The site on the bacterial protein GrpE posed a mixed chemical problem. A binder had to cover exposed methionine, phenylalanine and isoleucine side chains on a stretch of strands and loops, while also accommodating the glutamines and charged residues around them.

Target sequence: MTEEQKVSPEQAQPEAIVEETVVAEEKSEVEVLAEENADLKNKYLKSMAEIENLRKRHKKEIDDTNKYAASKFAKEMLAVQDNMLRALEALEKAETEDEHLKATLEGVKMVSTQLENAFTQVGIEKIKSLGEQLNPELHQAMAQIDSEGKESGEIIEEFQAGYTIHGRVLRPSMVVVAK

Starting design, a helical minibinder of 71 residues: MSELDRQYEPRRDALRQWFAARVGGPEGRRKAEELIALLEEARRRGDPELEERFQELVRIYVEERLRREAR

All structures and binding effects described here were predicted; none were measured.

At the start, the binder's helix 1 lay across target M142, F159 and M174 and reached toward R86 and E89 on a target helix. Its helix 3 rested on the target loop carrying A143 and I145. Each mutant was made from the running best and compared with it. Below, residues numbered up to 71 are the binder's, and higher numbers are the target's.

## Mutant 1: P10->N

Predicted affinity for the target improved after P10->N. The proline in helix 1 had only grazed target Q160 and M174. Asparagine settled against M174 and formed a hydrogen bond with Q140, and binder Q7 also came into contact with Q140. The gain probably came from giving that glutamine an amide partner, which proline could not supply. The change was carried forward.

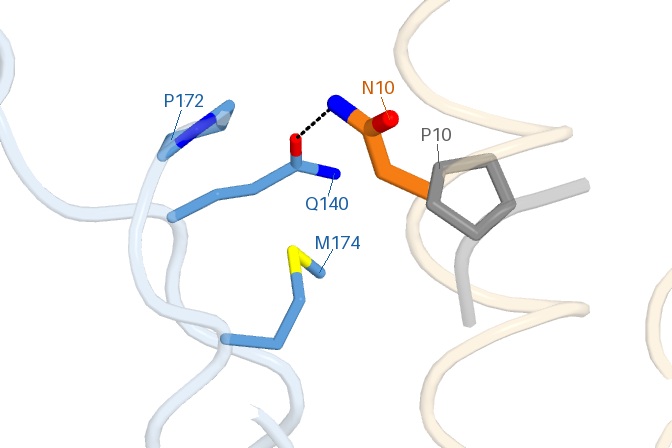
P10->N is shown with the old side chain in gray, the new one in orange, and target Q140, P172 and M174 in blue. Here and below, any dashes link polar atoms that lie close in one sampled model; the text follows the consensus of the predictions, so the two can differ.

## Mutant 2: Q17->E and V62->A

According to the prediction, Q17->E with V62->A made the binder far worse at holding the target. In helix 1, Q17 had touched target D82 and hydrogen-bonded to Q160. In helix 3, V62 had rested on I145, E157 and F159. The mutant could not be placed reliably. An acid beside D82 and thinner nonpolar cover were both plausible causes, but their effects could not be separated. Neither change was kept.

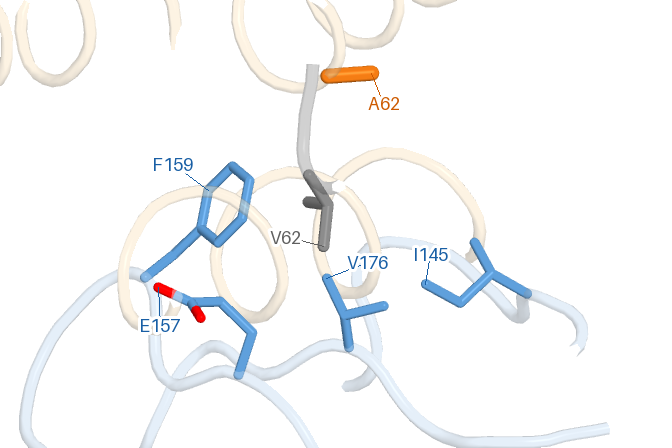
V62->A is shown with target I145, E157, F159 and V176, with the mutant laid onto the earlier pose.

## Mutant 3: A14->F

Modelled binding suffered badly with A14->F. This helix 1 alanine had sat against target M142, Q160 and M174, in the middle of the interface. With phenylalanine, no dependable binding arrangement emerged, suggesting that a space suited to a methyl group could not take a ring. Alanine stayed.

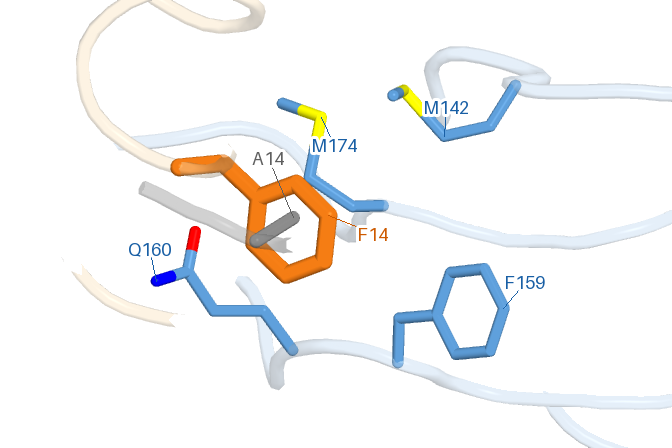
A14->F is shown with target M142, F159, Q160 and M174.

## Mutant 4: R59->K

The predicted affinity conferred by R59->K roughly equalled that of the running best. Both side chains reached from helix 3 to lie against target I145. Each has a long hydrocarbon stem and a positive tip, which probably made them interchangeable here. The running best kept arginine.

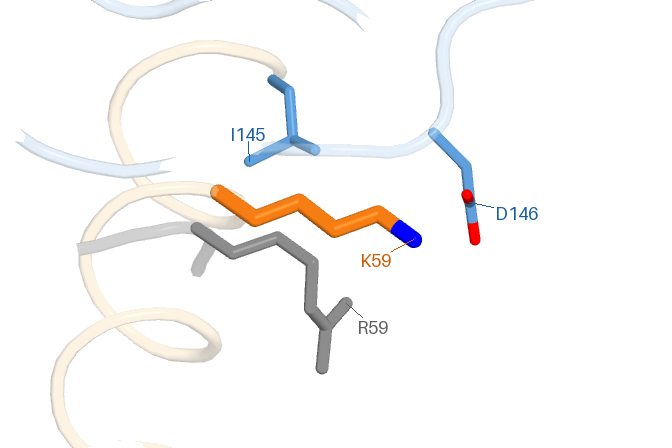
R59->K is shown with target I145 and D146.

## Mutant 5: W18->M

With W18->M in place, computed binding fell. The helix 1 tryptophan had both covered target F159 and donated a hydrogen bond to E157. Methionine preserved the nonpolar contact but had no donor for the glutamate, which likely contributed to the decline. Tryptophan was retained.

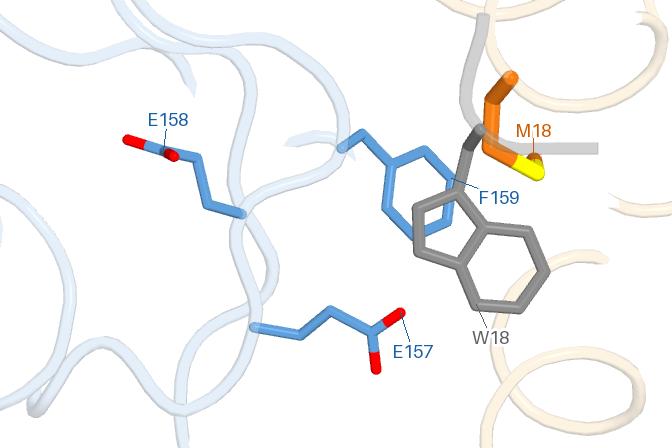
W18->M is shown with target E157, E158 and F159.

## Mutant 6: N10->P and Q55->R

Predicted affinity was greatly reduced after N10->P and Q55->R. Restoring proline gave up the hydrogen bond to target Q140. In helix 3, Q55 had touched A143 and hydrogen-bonded to the backbone of M142 and Q144, whereas arginine only brushed M142 and A143. Mutant 1 had already shown proline to be less favored, and losing the hold on the loop plausibly added to the cost, although Q55->R was not tried alone. Both changes were dropped.

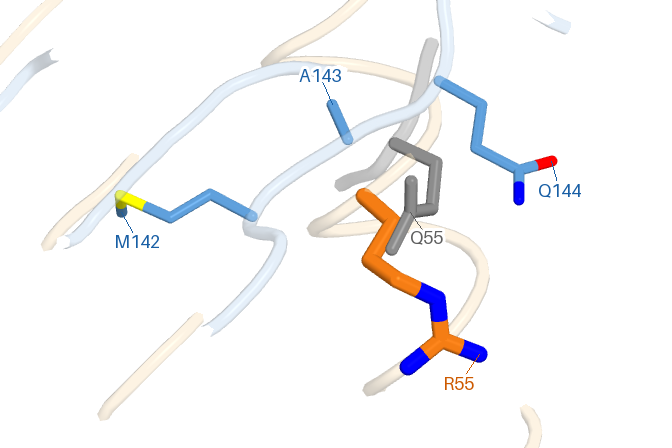
Q55->R is shown with target M142, A143 and Q144.

## Mutant 7: A21->R

According to the prediction, A21->R made the binder better at holding the target. Alanine, late in helix 1, had contacted only target R86. Arginine kept that contact, lay against E89 and formed a salt bridge with it, and hydrogen-bonded to the backbone of E158. Its reach and positive charge apparently outweighed the loss of binder Q17's hydrogen bond to Q160. This mutant became the running best, carrying N10 and R21.

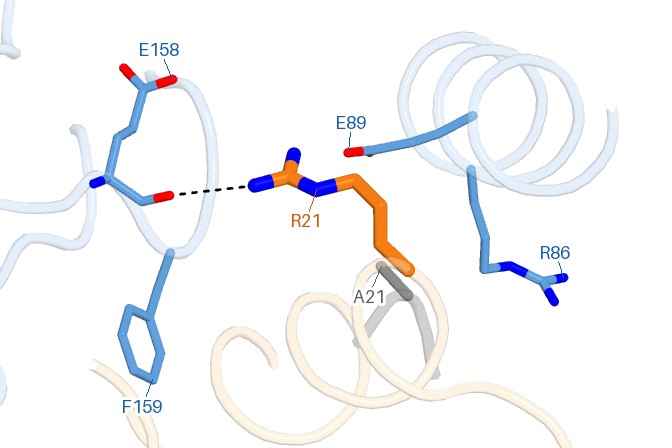
A21->R is shown with target R86, E89, E158 and F159.

## Mutant 8: N10->P and W18->F

Modelled binding suffered heavily under N10->P and W18->F. Proline still touched target M174, and phenylalanine still lay against E157 and F159, but the hydrogen bonds from these positions to Q140 and E157 were gone. Binder Q7 also lost its hold on Q140. The damage could not be apportioned, but it fitted the earlier signs that nonpolar contact alone served both positions less well. Neither change was adopted.

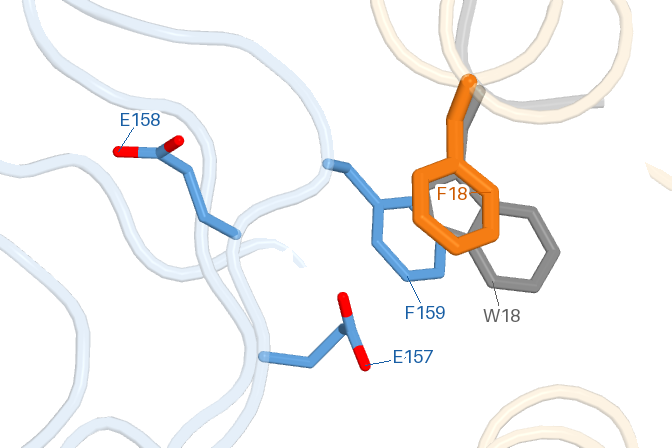
W18->F is shown with target E157, E158 and F159.

## Mutant 9: A20->E and R21->E

The predicted affinity conferred by A20->E and R21->E trailed far behind that of the running best. In helix 1, E20 turned alanine's simple contact with target R86 into a salt bridge. E21, however, replaced the salt bridge to E89 with two negative charges close together. Binder N10 and Q55 lost hydrogen bonds to Q140 and Q144, though Q17 regained its bond to Q160. Repulsion at E89 may have overwhelmed any benefit from E20, and the pair was discarded.

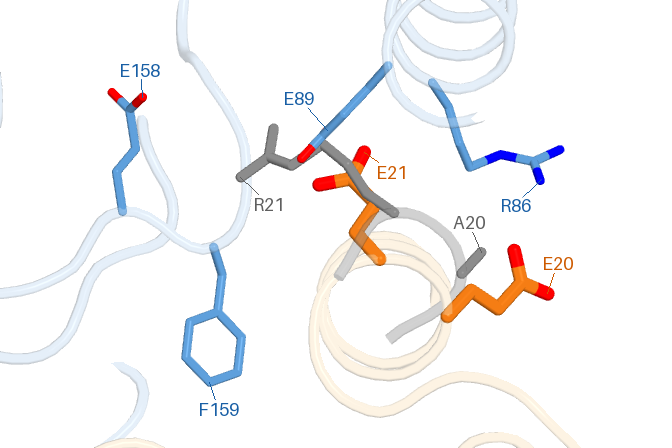
A20->E and R21->E are shown with target R86, E89, E158 and F159.

## Mutant 10: R11->Y and D13->M

With R11->Y and D13->M in place, computed binding fell sharply. In helix 1, R11 had lain across target M142 and M174. Tyrosine kept those contacts, touched Q140 and hydrogen-bonded to the backbone of A141. Position 13 only skimmed Q160 before and after. The contacts did not explain the decline, and neither change could be singled out. Both were left behind.

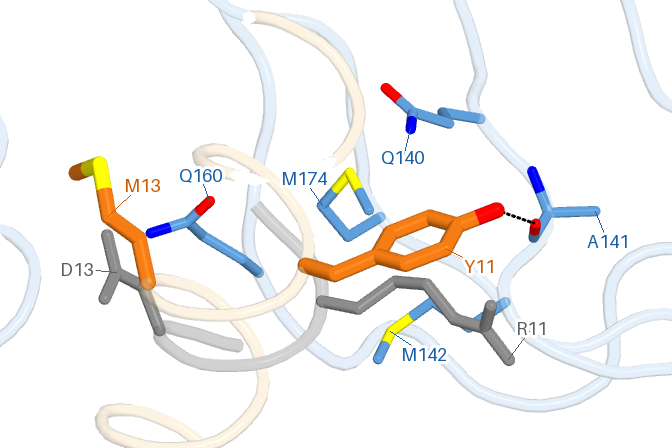
R11->Y and D13->M are shown with target Q140, A141, M142, Q160 and M174.

## Mutant 11: R11->V

Predicted affinity was reduced after R11->V. Valine touched target M142 and M174 just as arginine had, so the contacts offered no clear cause. A short, branched side chain may have covered the methionines less well or suited the helix poorly. Arginine remained.

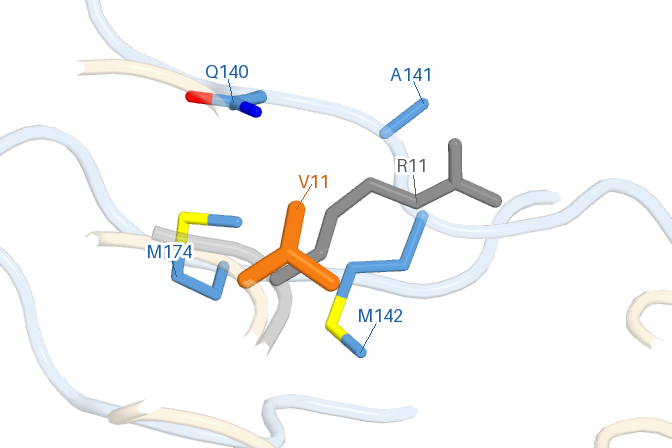
R11->V is shown with target Q140, A141, M142 and M174.

## Mutant 12: R11->E

According to the prediction, R11->E made the binder far worse at holding the target. Where arginine had rested on target M142 and M174, glutamate yielded no trustworthy complex to inspect. Together with the tyrosine and valine mutants, this suggested a preference for arginine's length, flexibility or positive charge, although R11 showed no salt bridge to the target. The change was rejected.

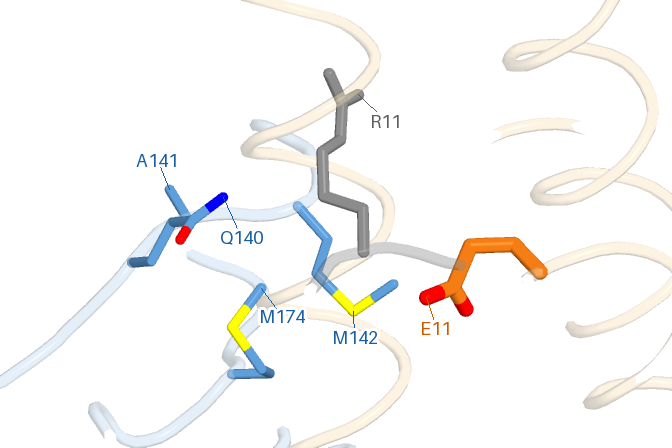
R11->E is shown with target Q140, A141, M142 and M174, with the mutant laid onto the earlier pose.

## Mutant 13: R59->D

Modelled binding suffered severely with R59->D. Arginine's contact with target I145 gave way to an aspartate touching A143 and hydrogen-bonding to the backbone of Q144. The binder shifted, and its Q7 and N10 lost their hydrogen bonds to Q140. Since lysine had been tolerated, the position probably needed a long stem, a positive charge or both. The running best was unchanged.

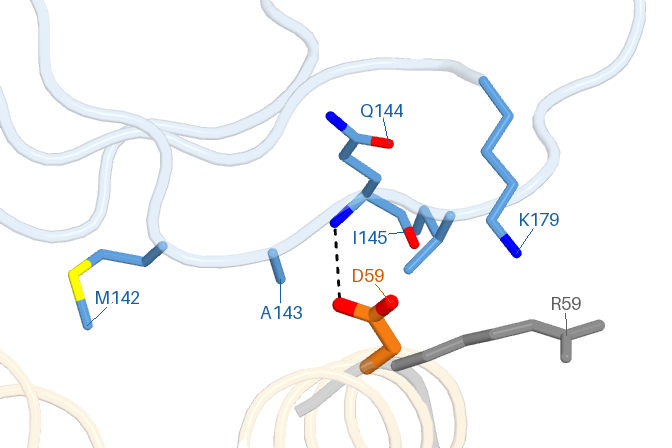
R59->D is shown with target M142, A143, Q144, I145 and K179, with the old binder laid onto the new pose.

## Mutant 14: N10->V

The predicted affinity conferred by N10->V fell far short of that of the running best. Valine maintained contact with target M174 but could not hydrogen-bond to Q140. Binder Q7 parted from Q140 and A14 from M142, while E63 gained a contact with I145. Valine is close to asparagine in size, so this again pointed to the amide as the useful feature. Asparagine stayed.

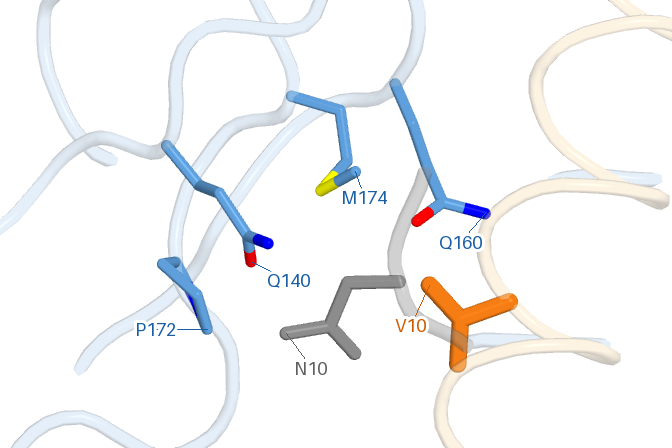
N10->V is shown with target Q140, Q160, P172 and M174.

## Mutant 15: R21->D and Q55->T

With R21->D and Q55->T in place, computed binding dropped steeply. Aspartate put a negative charge near target E89, where arginine had made a salt bridge. Threonine, shorter than glutamine, lost the hydrogen bond to the Q144 backbone and scarcely reached M142 and A143. Binder Q7 and N10 also lost their bonds to Q140. Either change could have been responsible, and neither was kept.

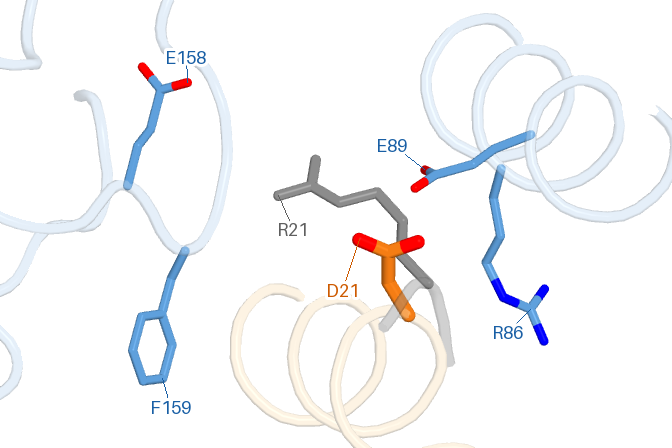
R21->D is shown with target R86, E89, E158 and F159.

## Mutant 16: Q7->M and Q17->L

Predicted affinity improved after Q7->M and Q17->L, both in helix 1. Methionine preserved the contact with target Q140 and the backbone hydrogen bond to it. Leucine lay against both D82 and Q160, where the glutamine in the running best had rested only on D82. Binder R21 fitted less snugly against E89 but kept its salt bridge, and V62 lost contact with E157. Broader nonpolar cover or a steadier helix may have helped, but neither change was tested alone. Both were carried forward.

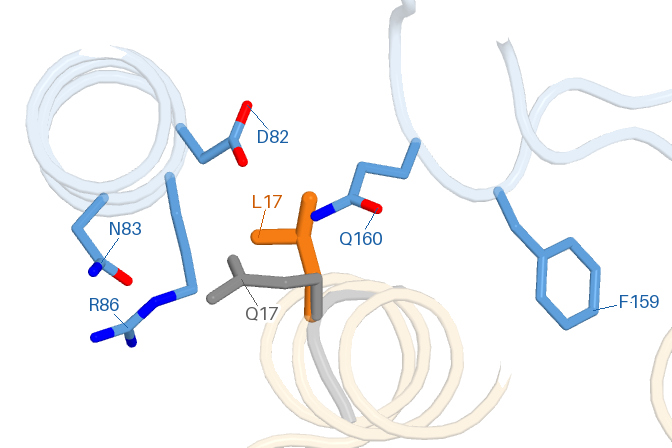
Q17->L is shown with target D82, N83, R86, F159 and Q160.

## The final design

Mutant 16 was the overall best, combining Q7->M, P10->N, Q17->L and A21->R. It was predicted to bind far better than the starting design, and its interface was modelled with confidence.

Final sequence: MSELDRMYENRRDALRLWFARRVGGPEGRRKAEELIALLEEARRRGDPELEERFQELVRIYVEERLRREAR

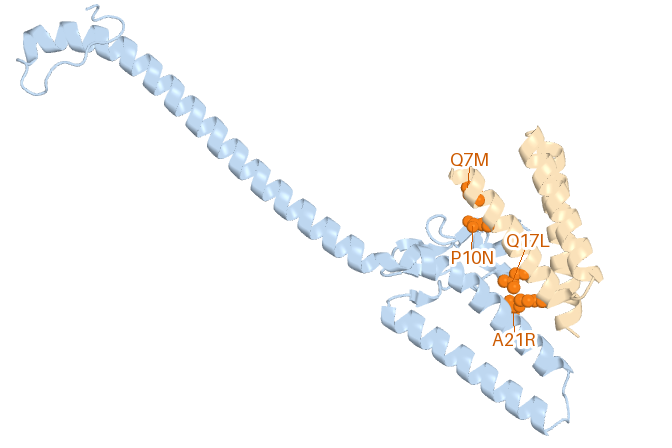
The final complex is shown with the target in pale blue, the binder in pale orange, and the side chains that differ from the start as orange spheres.

## What this target wanted

The predictions favored close cover of target M142, F159 and M174, with polar partners around it. At the center, that meant a small alanine at binder position 14, a long arginine at 11, and a tryptophan at 18 that could both cover F159 and hydrogen-bond to E157. Binder L15 shared this patch but was never varied. Toward the ends of helix 1, the favored residues were asparagine at 10 for target Q140 and arginine at 21 for E89, each supported by a single change. Methionine at 7 and leucine at 17 were favored as a pair.

On helix 3, the predictions favored arginine or lysine at 59 against target I145. Glutamine at 55 for the loop backbone and valine at 62 for I145 and F159 also looked worth keeping, though that evidence came only from double mutants.

The predictions argued against bulk at 14, proline or valine at 10, valine at 11, losing the hydrogen-bond donor at 18, and acids at 11 or 59. Double mutants also cast doubt on acids at 17 and 21, which faced target D82 and E89. A new salt bridge or hydrogen bond was not enough by itself, since several mutants gained one and were still predicted to bind far worse.